Engineer: The target is dehydrogenase/reductase SDR family member 4, with this sequence: CDATVFQTFNHFGAIDILISNAATNPIFGPILQTSEEAWDKIFEVNVKSSFLLAKEVVPYMEKNKSGGSIVFVSSIGGYEPIQGLGAYCVSKTALFGLTKALSNECADMGIRVNCVAPGIIKTRFSAALWKNEAVHEDVKKKIPMKRLGTSDEVGGTVSFLSSDQASYLTGETIVIGGGIHSRL

The starting design is a 65-residue minibinder: MTDLDKLILSFQDFADNVTSVEEFERWFERALEEFGDKFTLRGPVIPDEYGSLPVLAIRKGPGAD

Modelled complex:
Amino acid sequence: CDATVFQTFNHFGAIDILISNAATNPIFGPILQTSEEAWDKIFEVNVKSSFLLAKEVVPYMEKNKSGGSIVFVSSIGGYEPIQGLGAYCVSKTALFGLTKALSNECADMGIRVNCVAPGIIKTRFSAALWKNEAVHEDVKKKIPMKRLGTSDEVGGTVSFLSSDQASYLTGETIVIGGGIHSRL
Amino acid sequence: MTDLDKLILSFQDFADNVTSVEEFERWFERALEEFGDKFTLRGPVIPDEYGSLPVLAIRKGPGAD
């Protein structure tokens, strides 16, 4: 068996919503110094698992006549790679393509597939960006809204995309970044 | 704010801060207690050295079946 084990949904009747916040980032450093092992792990967790989860879930969404919604959580780093996090950022870019590819194939099944790309969010994992006052102020200067976002501010968009109120949204990636530059 | 909104906000806050499989299991038990009369919830757990993978599948309707 692989070190990574996915629980099947065989006993889980129909499914209406899948939210995947799959991510790992085991390294920091120049992208050209990323080992093959680290590269493979990043892509296995961030990209392959997202694909396999969608593949597993879609049949259970098809059982619903009302359709379904899949939301992947990516990052603004997928649009504007962050120095030191290159391989991670490439994997987050891949989620934009996966979202579009799945949305195209799932649309006639009534299944919407969307992605969110959060900017800089105040969390346990981003503590290095907000615990040091000087770093925190430098980060805020890059954000037009002049503050870090919250998990609730990401969750609100995820909830909207999951809901029937987003019924005409599929194949889209929504940036949640307080105005931070995310693409050219 | 709908019950679905509350569930997803709770999940996203948890997912942004989770550090272990045990934390995911505890969140999941509380979510079932609070929301299980309105939704059926399932979440794959992926044990590995890099942490838990926060994934949530939701079916509208109670999990009594």

How does it sit?

Analyst: All structures and outcomes here are computed, so experiments might show something different. The binder's second strand, around Pro54 to Lys60, pairs through its backbone with target Asp16 to Asn21. Its first helix lies over target Ile17, Ile19 and the helix spanning Ser151 to Ser159, while binder Asn17, Thr19 and Glu23 engage target Arg124. A long binder loop reaches target Phe9, Phe12, Lys41 and Val45. This design is our first incumbent.

Engineer: Binder Ile8 rests on target Ile19, Val158 and Ser159, Leu56 pairs with Ile19, and Arg59 touches Ala14. If we change Ile8 to Val, Leu56 to Lys and Arg59 to Tyr, would predicted binding suffer?

Analyst: Yes, severely. No reliable pose emerges. A charged lysine beside hydrophobic target Ile19 is a plausible cause, but the changes aren't separated.

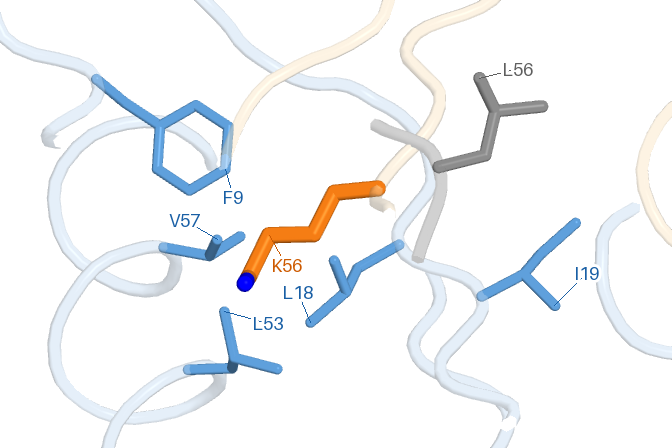
Leu56 to Lys, overlaid on the earlier pose near target Leu18 and Ile19, with the old side chain gray, the new one orange and target residues blue. Only one of the repeated predictions is pictured each time, with dashes for its possible hydrogen bonds; the text follows the consensus of the predictions, so the two can differ.

Engineer: Binder Asp16 contacts target Thr123 and hydrogen-bonds to Ser151, Gly43 grazes Gln7, and Leu56 pairs with Ile19. Would dropping the variant with Asp16 to Glu, Gly43 to Ser and Leu56 to Tyr mean missing a better binder?

Analyst: No, predicted binding declines sharply, again without a dependable pose. The longer glutamate might misplace a hydrogen bond, or tyrosine might crowd the paired strands.

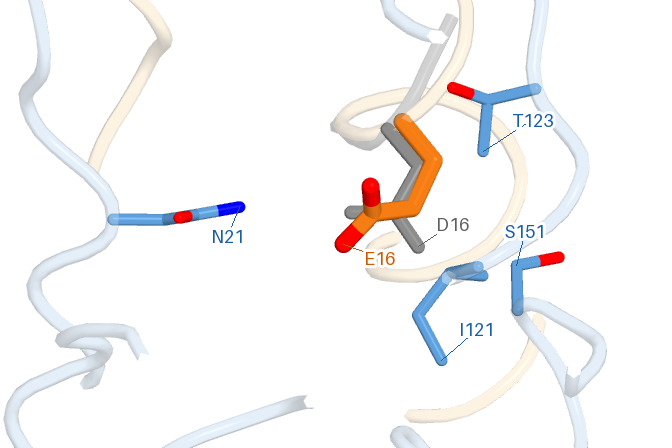
Asp16 to Glu near target Thr123 and Ser151.

Engineer: Tag Leu53 to Val with Arg59 to Ile: better, worse or tie. The binder's leucine sits against target Ala22 and Val45, its arginine against Ala14.

Analyst: Worse, as modelled. Binder Val53 keeps target Ala22 but loses Val45, while Ile59 adds Ile15. Valine may be too short to fill its site.

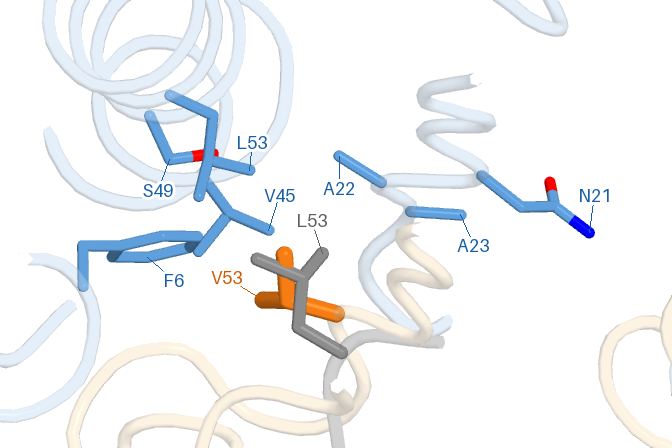
Leu53 to Val near target Ala22 and Val45.

Engineer: Binder Leu9 covers target Asp152 and Gly155, Val55 meets Ser20 and Leu53, and Lys60 lies along Asp16. Would Leu9 to Ala, Val55 to Ile and Lys60 to Gly hurt?

Analyst: Yes, the predicted loss is large. Binder Ile55 keeps the same partners, but Ala9 only skims target Asp152, and Gly60 retains just the backbone hydrogen bond to Asp16. Lost side-chain packing probably contributes.

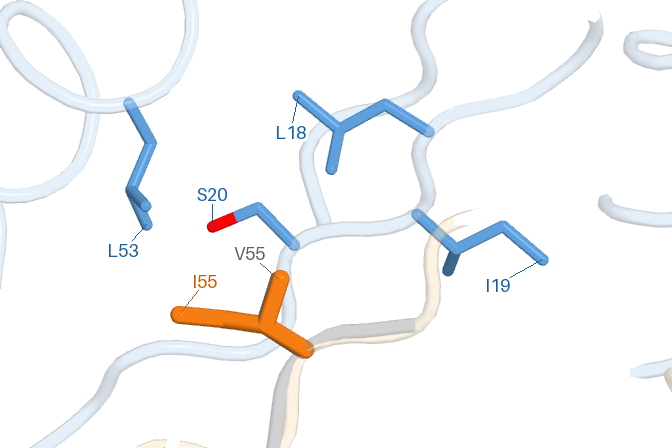
Val55 to Ile near target Ser20 and Leu53.

Engineer: I'm tempted to skip Asp5 to Tyr, Leu41 to Arg and Pro54 to Tyr. Binder Asp5 hydrogen-bonds to target Ser159, Leu41 brushes Phe12, and Pro54 pairs with and leans on Asn21. Would I miss anything?

Analyst: No, it is predicted to bind far worse, and its placement is too uncertain to read contacts. Either tyrosine could be too bulky.

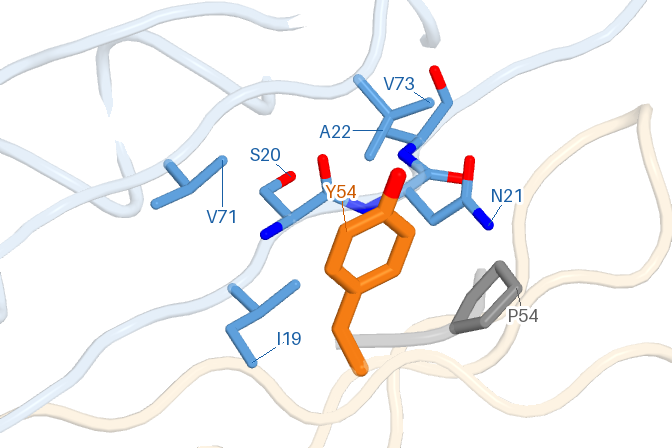
Pro54 to Tyr, overlaid on the earlier pose near target Asn21.

Engineer: Better, worse or tie for Thr40 to Leu with Ile58 to Ala? Binder Thr40 touches target Phe12, and Ile58 packs against Ile17 while pairing with Asp16 and Ile17.

Analyst: Much worse in the prediction. Binder Leu40 still meets target Phe12, and Ala58 keeps the backbone bonds but loses the packing against Ile17. This suggests strand pairing needs hydrophobic support, though position 40 may also matter.

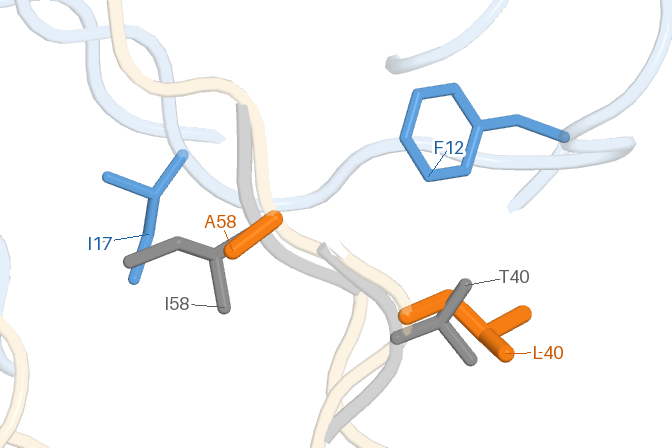
Ile58 to Ala and Thr40 to Leu, with target Ile17 and Phe12.

Engineer: Binder Asp13 touches target Ser151, Leu53 touches Ala22 and Val45, and Ala57 touches Phe9 and Ile15. With Asp13 to Glu, Leu53 to His and Ala57 to Val, would binding suffer?

Analyst: No, predicted binding improves, and this becomes the incumbent. Binder His53 hydrogen-bonds to target Ser20 and Ser49 and nestles against Ala22, Ser50 and Leu53. A polar ring plausibly suits this serine-lined pocket, offering both bulk and hydrogen bonds. Binder Val57 adds target Phe12, and new backbone bonds form to Ala23 and Asn25. Binder Glu13 approaches the like charge of target Asp152, so not every change need be helping.

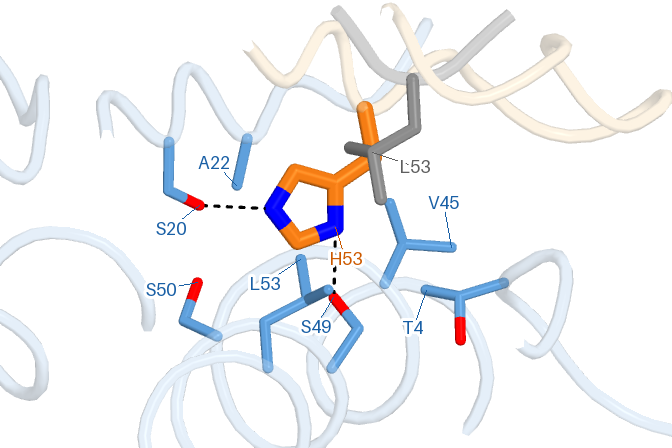
Leu53 to His among target Ser20, Ala22, Ser49 and Ser50.

Engineer: Binder Ile46 has no steady partner, while Leu56 and Ile58 pair with and pack against target Ile19 and Ile17, respectively. Would omitting Ile46 to Phe, Leu56 to Gln and Ile58 to Val cost us a better binder?

Analyst: No, predicted binding falls steeply and no trustworthy pose remains. Lysine, tyrosine and glutamine at binder position 56 all accompany this result, suggesting leucine matters, although none appears alone.

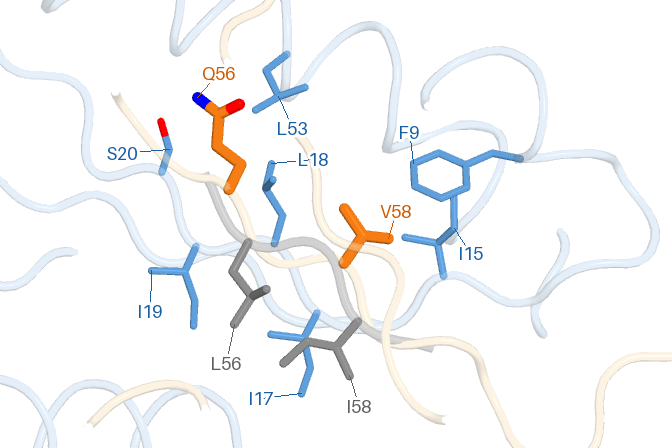
Leu56 to Gln and Ile58 to Val beside target Ile17 and Ile19.

Engineer: Tag Pro54 to His with Ala64 to Leu. Binder Pro54 pairs with and rests on target Asn21, and Ala64 has no lasting contact.

Analyst: Predicted worse. Binder His54 keeps the backbone bond, but neither it nor Ala15 packs against target Asn21 now, and Leu64 finds no partner. Proline's rigid ring may help shape the approach to the strand.

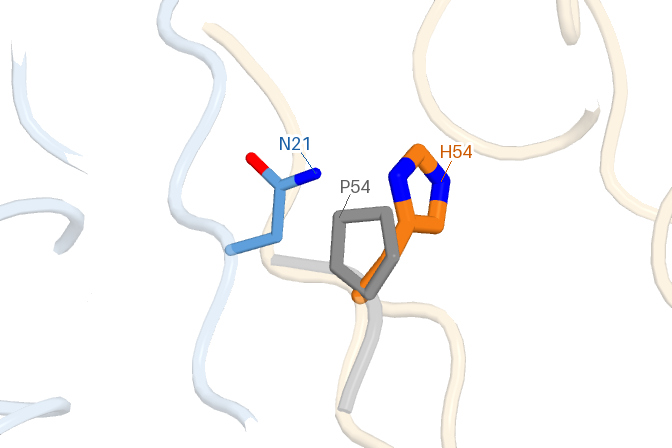
Pro54 to His beside target Asn21.

Engineer: Binder Arg42 lies on target Phe9 and Phe12, while Tyr50 touches Lys41 and makes a backbone bond to Asn25. Would Arg42 to Phe with Tyr50 to Asp harm binding?

Analyst: No, it is expected to bind better, and both changes enter the incumbent. Binder Phe42 contacts target Phe9, Phe12 and Ile15, a greasy patch that likely prefers an aromatic ring to a charge. Binder Asp50 gives up the bond to target Asn25 but forms a salt bridge with Lys41. Nearby, binder Val45 gains target Phe9 and Pro47 gains target Leu53. Either change could account for the improvement.

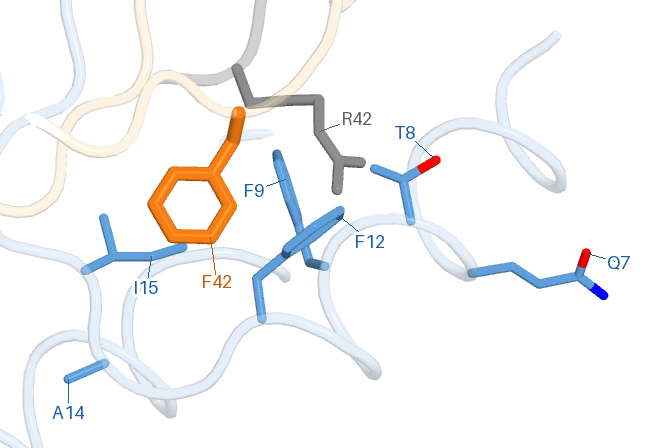
Arg42 to Phe near target Phe9, Phe12 and Ile15.

Engineer: Suppose I drop Gln12 to Ile, Thr40 to Gln and Pro54 to Ala. Binder Gln12 sits on target Val154 and Gly155, Thr40 now lacks a steady partner, and Pro54 pairs with Asn21. Do I lose a better binder?

Analyst: No, modelled binding is far weaker. Binder Ile12 adds target Ser151 and Val158, Gln40 reaches Phe12, and Ala54 keeps its backbone bond. However, binder Phe42 loses target Ile15, and Val45 and Pro47 lose their recent gains. A loosened loop may outweigh the additions.

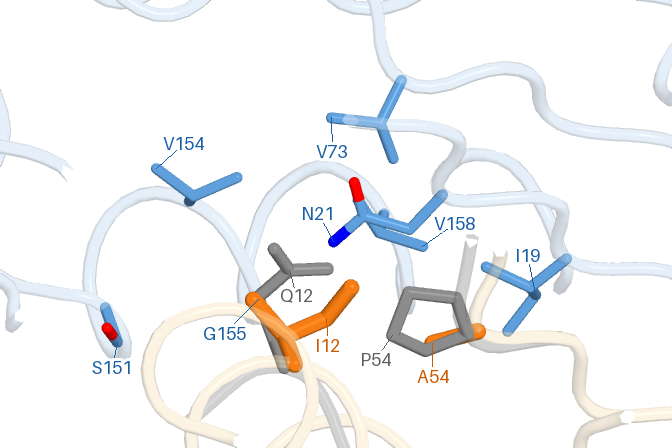
Gln12 to Ile and Pro54 to Ala, with target Val154, Val158 and Asn21.

Engineer: What tag goes on Leu9 to Arg, Gln12 to Ile and Thr40 to Gln? Binder Leu9 covers target Asp152 and Gly155, Gln12 covers Val154 and Gly155, and Thr40 is unengaged.

Analyst: Worse, by prediction. Binder Arg9 forms a salt bridge with target Asp152, Ile12 adds Val158, and Gln40 meets Phe12, while binder Val45 loses Phe9. These mostly favorable-looking contacts don't explain the decline.

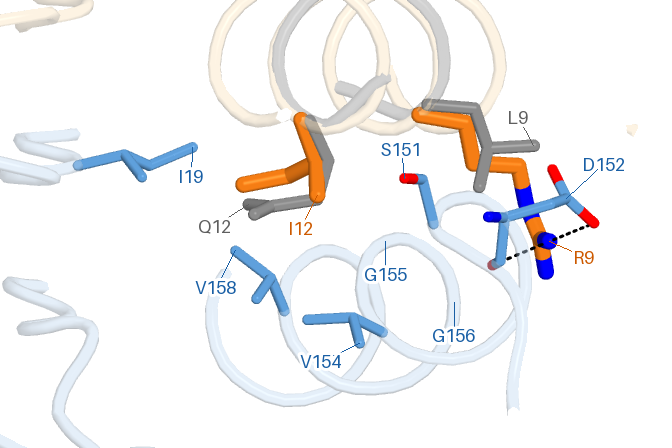
Gln12 to Ile and Leu9 to Arg near target Asp152, Gly155 and Val158.

Engineer: Would binding suffer from Gln12 to Ile with Leu32 to Glu? Binder Gln12 meets target Val154 and Gly155, and Leu32, in the second helix, has no steady target contact.

Analyst: Yes, predicted binding weakens. Binder Ile12 again adds target Val158 and Glu32 stays off the interface, but Asp50 loses its salt bridge and Pro47 loses target Leu53. Glutamate might unsettle the binder's own packing.

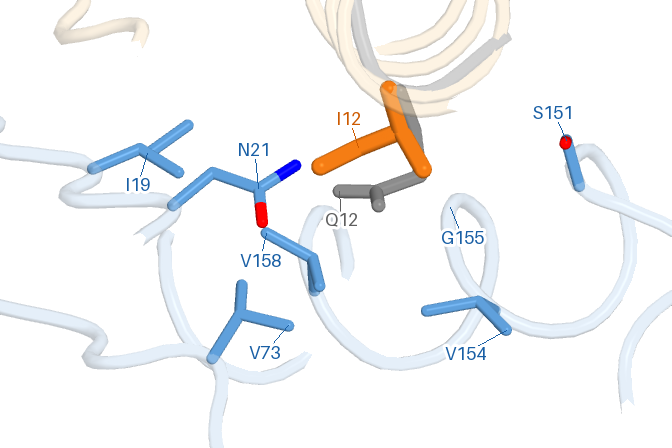
Gln12 to Ile near target Val154, Gly155 and Val158.

Engineer: I'm tempted to drop Gln12 to Ile with Arg59 to Lys. Binder Gln12 has those same partners, and Arg59 touches target Ala14 and hydrogen-bonds to the Phe12 backbone. Would I miss a better binder?

Analyst: No, it is predicted to bind about the same, so the incumbent stays. Binder Ile12 gains target Val158, while Lys59 keeps Ala14 without the hydrogen bond. Both changes may be neutral, or they may cancel.

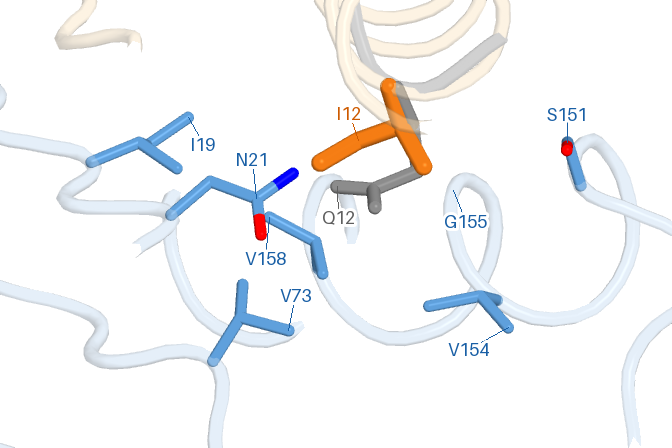
Gln12 to Ile beside target Val154 and Val158.

Engineer: Tag Leu9 to Arg, Gln12 to Ile and Pro54 to Ala. The first two binder residues lie along target Asp152, Val154 and Gly155, and the proline pairs with Asn21.

Analyst: Worse is the prediction. Binder Arg9 again bridges to target Asp152 and Ile12 reaches Val158, but Phe42 trades Ile15 for Val5, and binder Val45 leaves Phe9. The salt bridge apparently isn't enough to compensate.

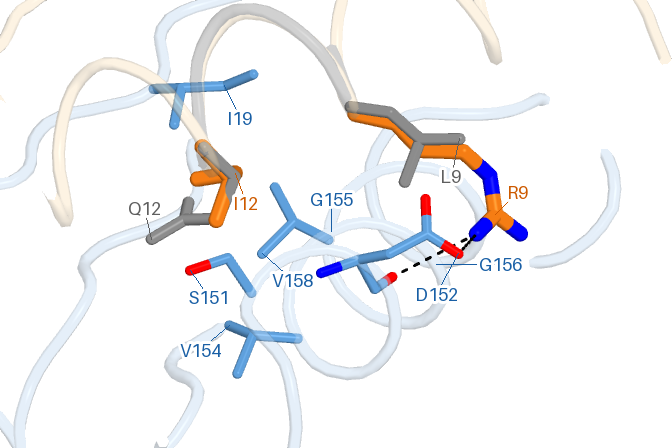
Gln12 to Ile and Leu9 to Arg, with target Asp152 and Val158.

Engineer: Binder Thr40 has no steady contact, and Ile46 just brushes target Val5. Would Thr40 to Gln with Ile46 to Glu hurt?

Analyst: Yes, computed binding declines. Binder Gln40 only grazes target Phe12, and Glu46 only grazes Cys1 and Thr4. Meanwhile binder Phe42 loses target Ile15, Pro47 loses Leu53, and Asp50 loses its bridge to Lys41. Peripheral residues may be helping to position the loop.

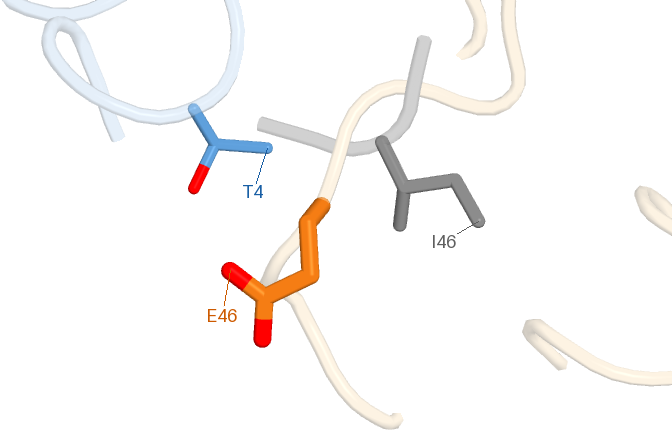
Ile46 to Glu near target Thr4.

Engineer: Would skipping Gln12 to Ile with Pro54 to Ala forfeit a better binder? Binder Gln12 rests on target Val154 and Gly155, and Pro54 pairs with Asn21.

Analyst: No, predicted binding drops. Binder Ile12 adds target Ser151 and Val158, and Ala54 stays paired, but contacts with target Asp152, Ile15 and Phe9 slip. The earlier variant that also carries Thr40 to Gln fares worse still, so that glutamine seems costly in this setting.

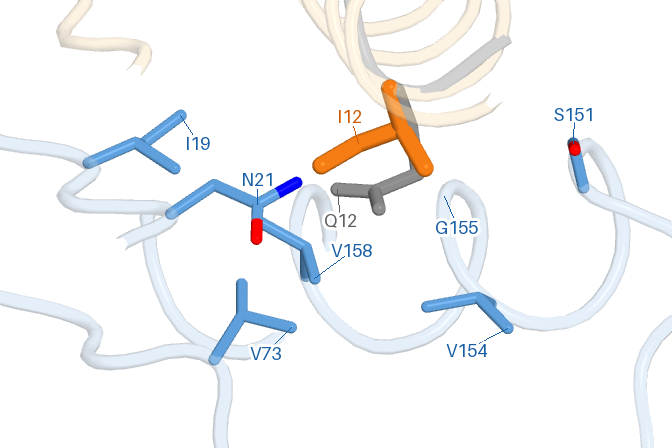
Gln12 to Ile near target Ser151, Val154 and Val158.

Engineer: Tag Gln12 to Ile, Pro54 to Ala and Arg59 to Lys. These binder residues meet target Val154 and Gly155, Asn21, and Phe12 and Ala14, respectively.

Analyst: Worse, as computed. Binder Ile12 adds target Val158 and Lys59 touches Phe12 without hydrogen-bonding, while Phe42, Val45 and Pro47 each lose a contact. The same variant with proline ties, which isolates Pro54 to Ala as harmful here. Alanine keeps the backbone bond, so I infer that proline's contribution is holding the loop in shape.

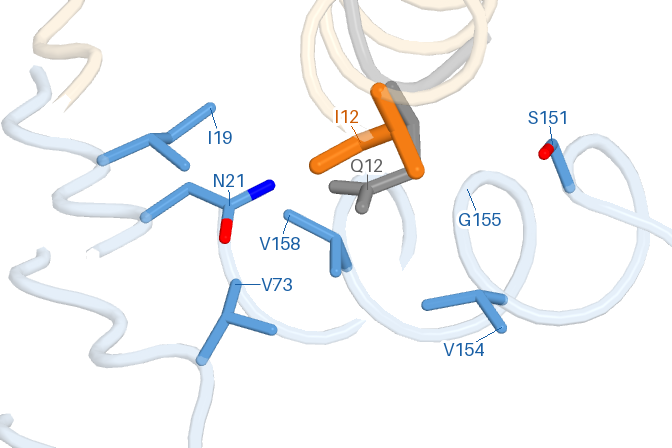
Gln12 to Ile, with target Val154, Gly155 and Val158.

Engineer: Which design comes out best, then?

Analyst: The one carrying Asp13 to Glu, Arg42 to Phe, Tyr50 to Asp, Leu53 to His and Ala57 to Val. It is predicted to bind far better than the start, with a confidently modelled interface.

Its sequence is: MTDLDKLILSFQEFADNVTSVEEFERWFERALEEFGDKFTLFGPVIPDEDGSHPVLVIRKGPGAD

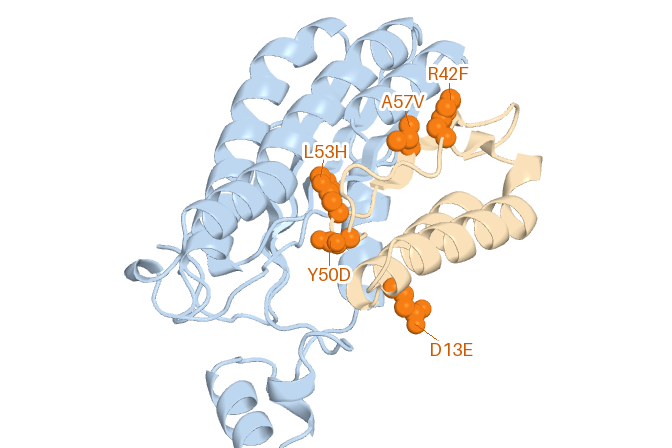
The final complex, with the target pale blue, the binder pale orange and side chains that differ from the start as orange spheres.

Engineer: What does this target want from a binder?

Analyst: The predictions favor a strand paired with target Asp16 to Asn21, led in by binder Pro54, with aliphatic Leu56 and Ile58 against target Ile19 and Ile17. The best design also keeps binder Ile8 and Leu9 against the target helix around Gly155, with polar partners for target Ser151, Ser159 and Arg124.

They favor hydrophobic cover for target Phe9, Phe12 and Ile15 from binder Phe42 and Val57, a hydrogen-bonding ring at binder position 53 for the pocket by target Ser20 and Ser49, and an acid at binder position 50 facing target Lys41. These arrive in groups, so their individual worth is uncertain.

They argue against replacing binder Pro54 and, less directly, against polar or bulky residues at 56, trimming 9 or 58, and glutamine at 40. Isoleucine at 12 and arginine at 9 add contacts without a predicted gain, so judge a new contact by whether the rest of the interface holds.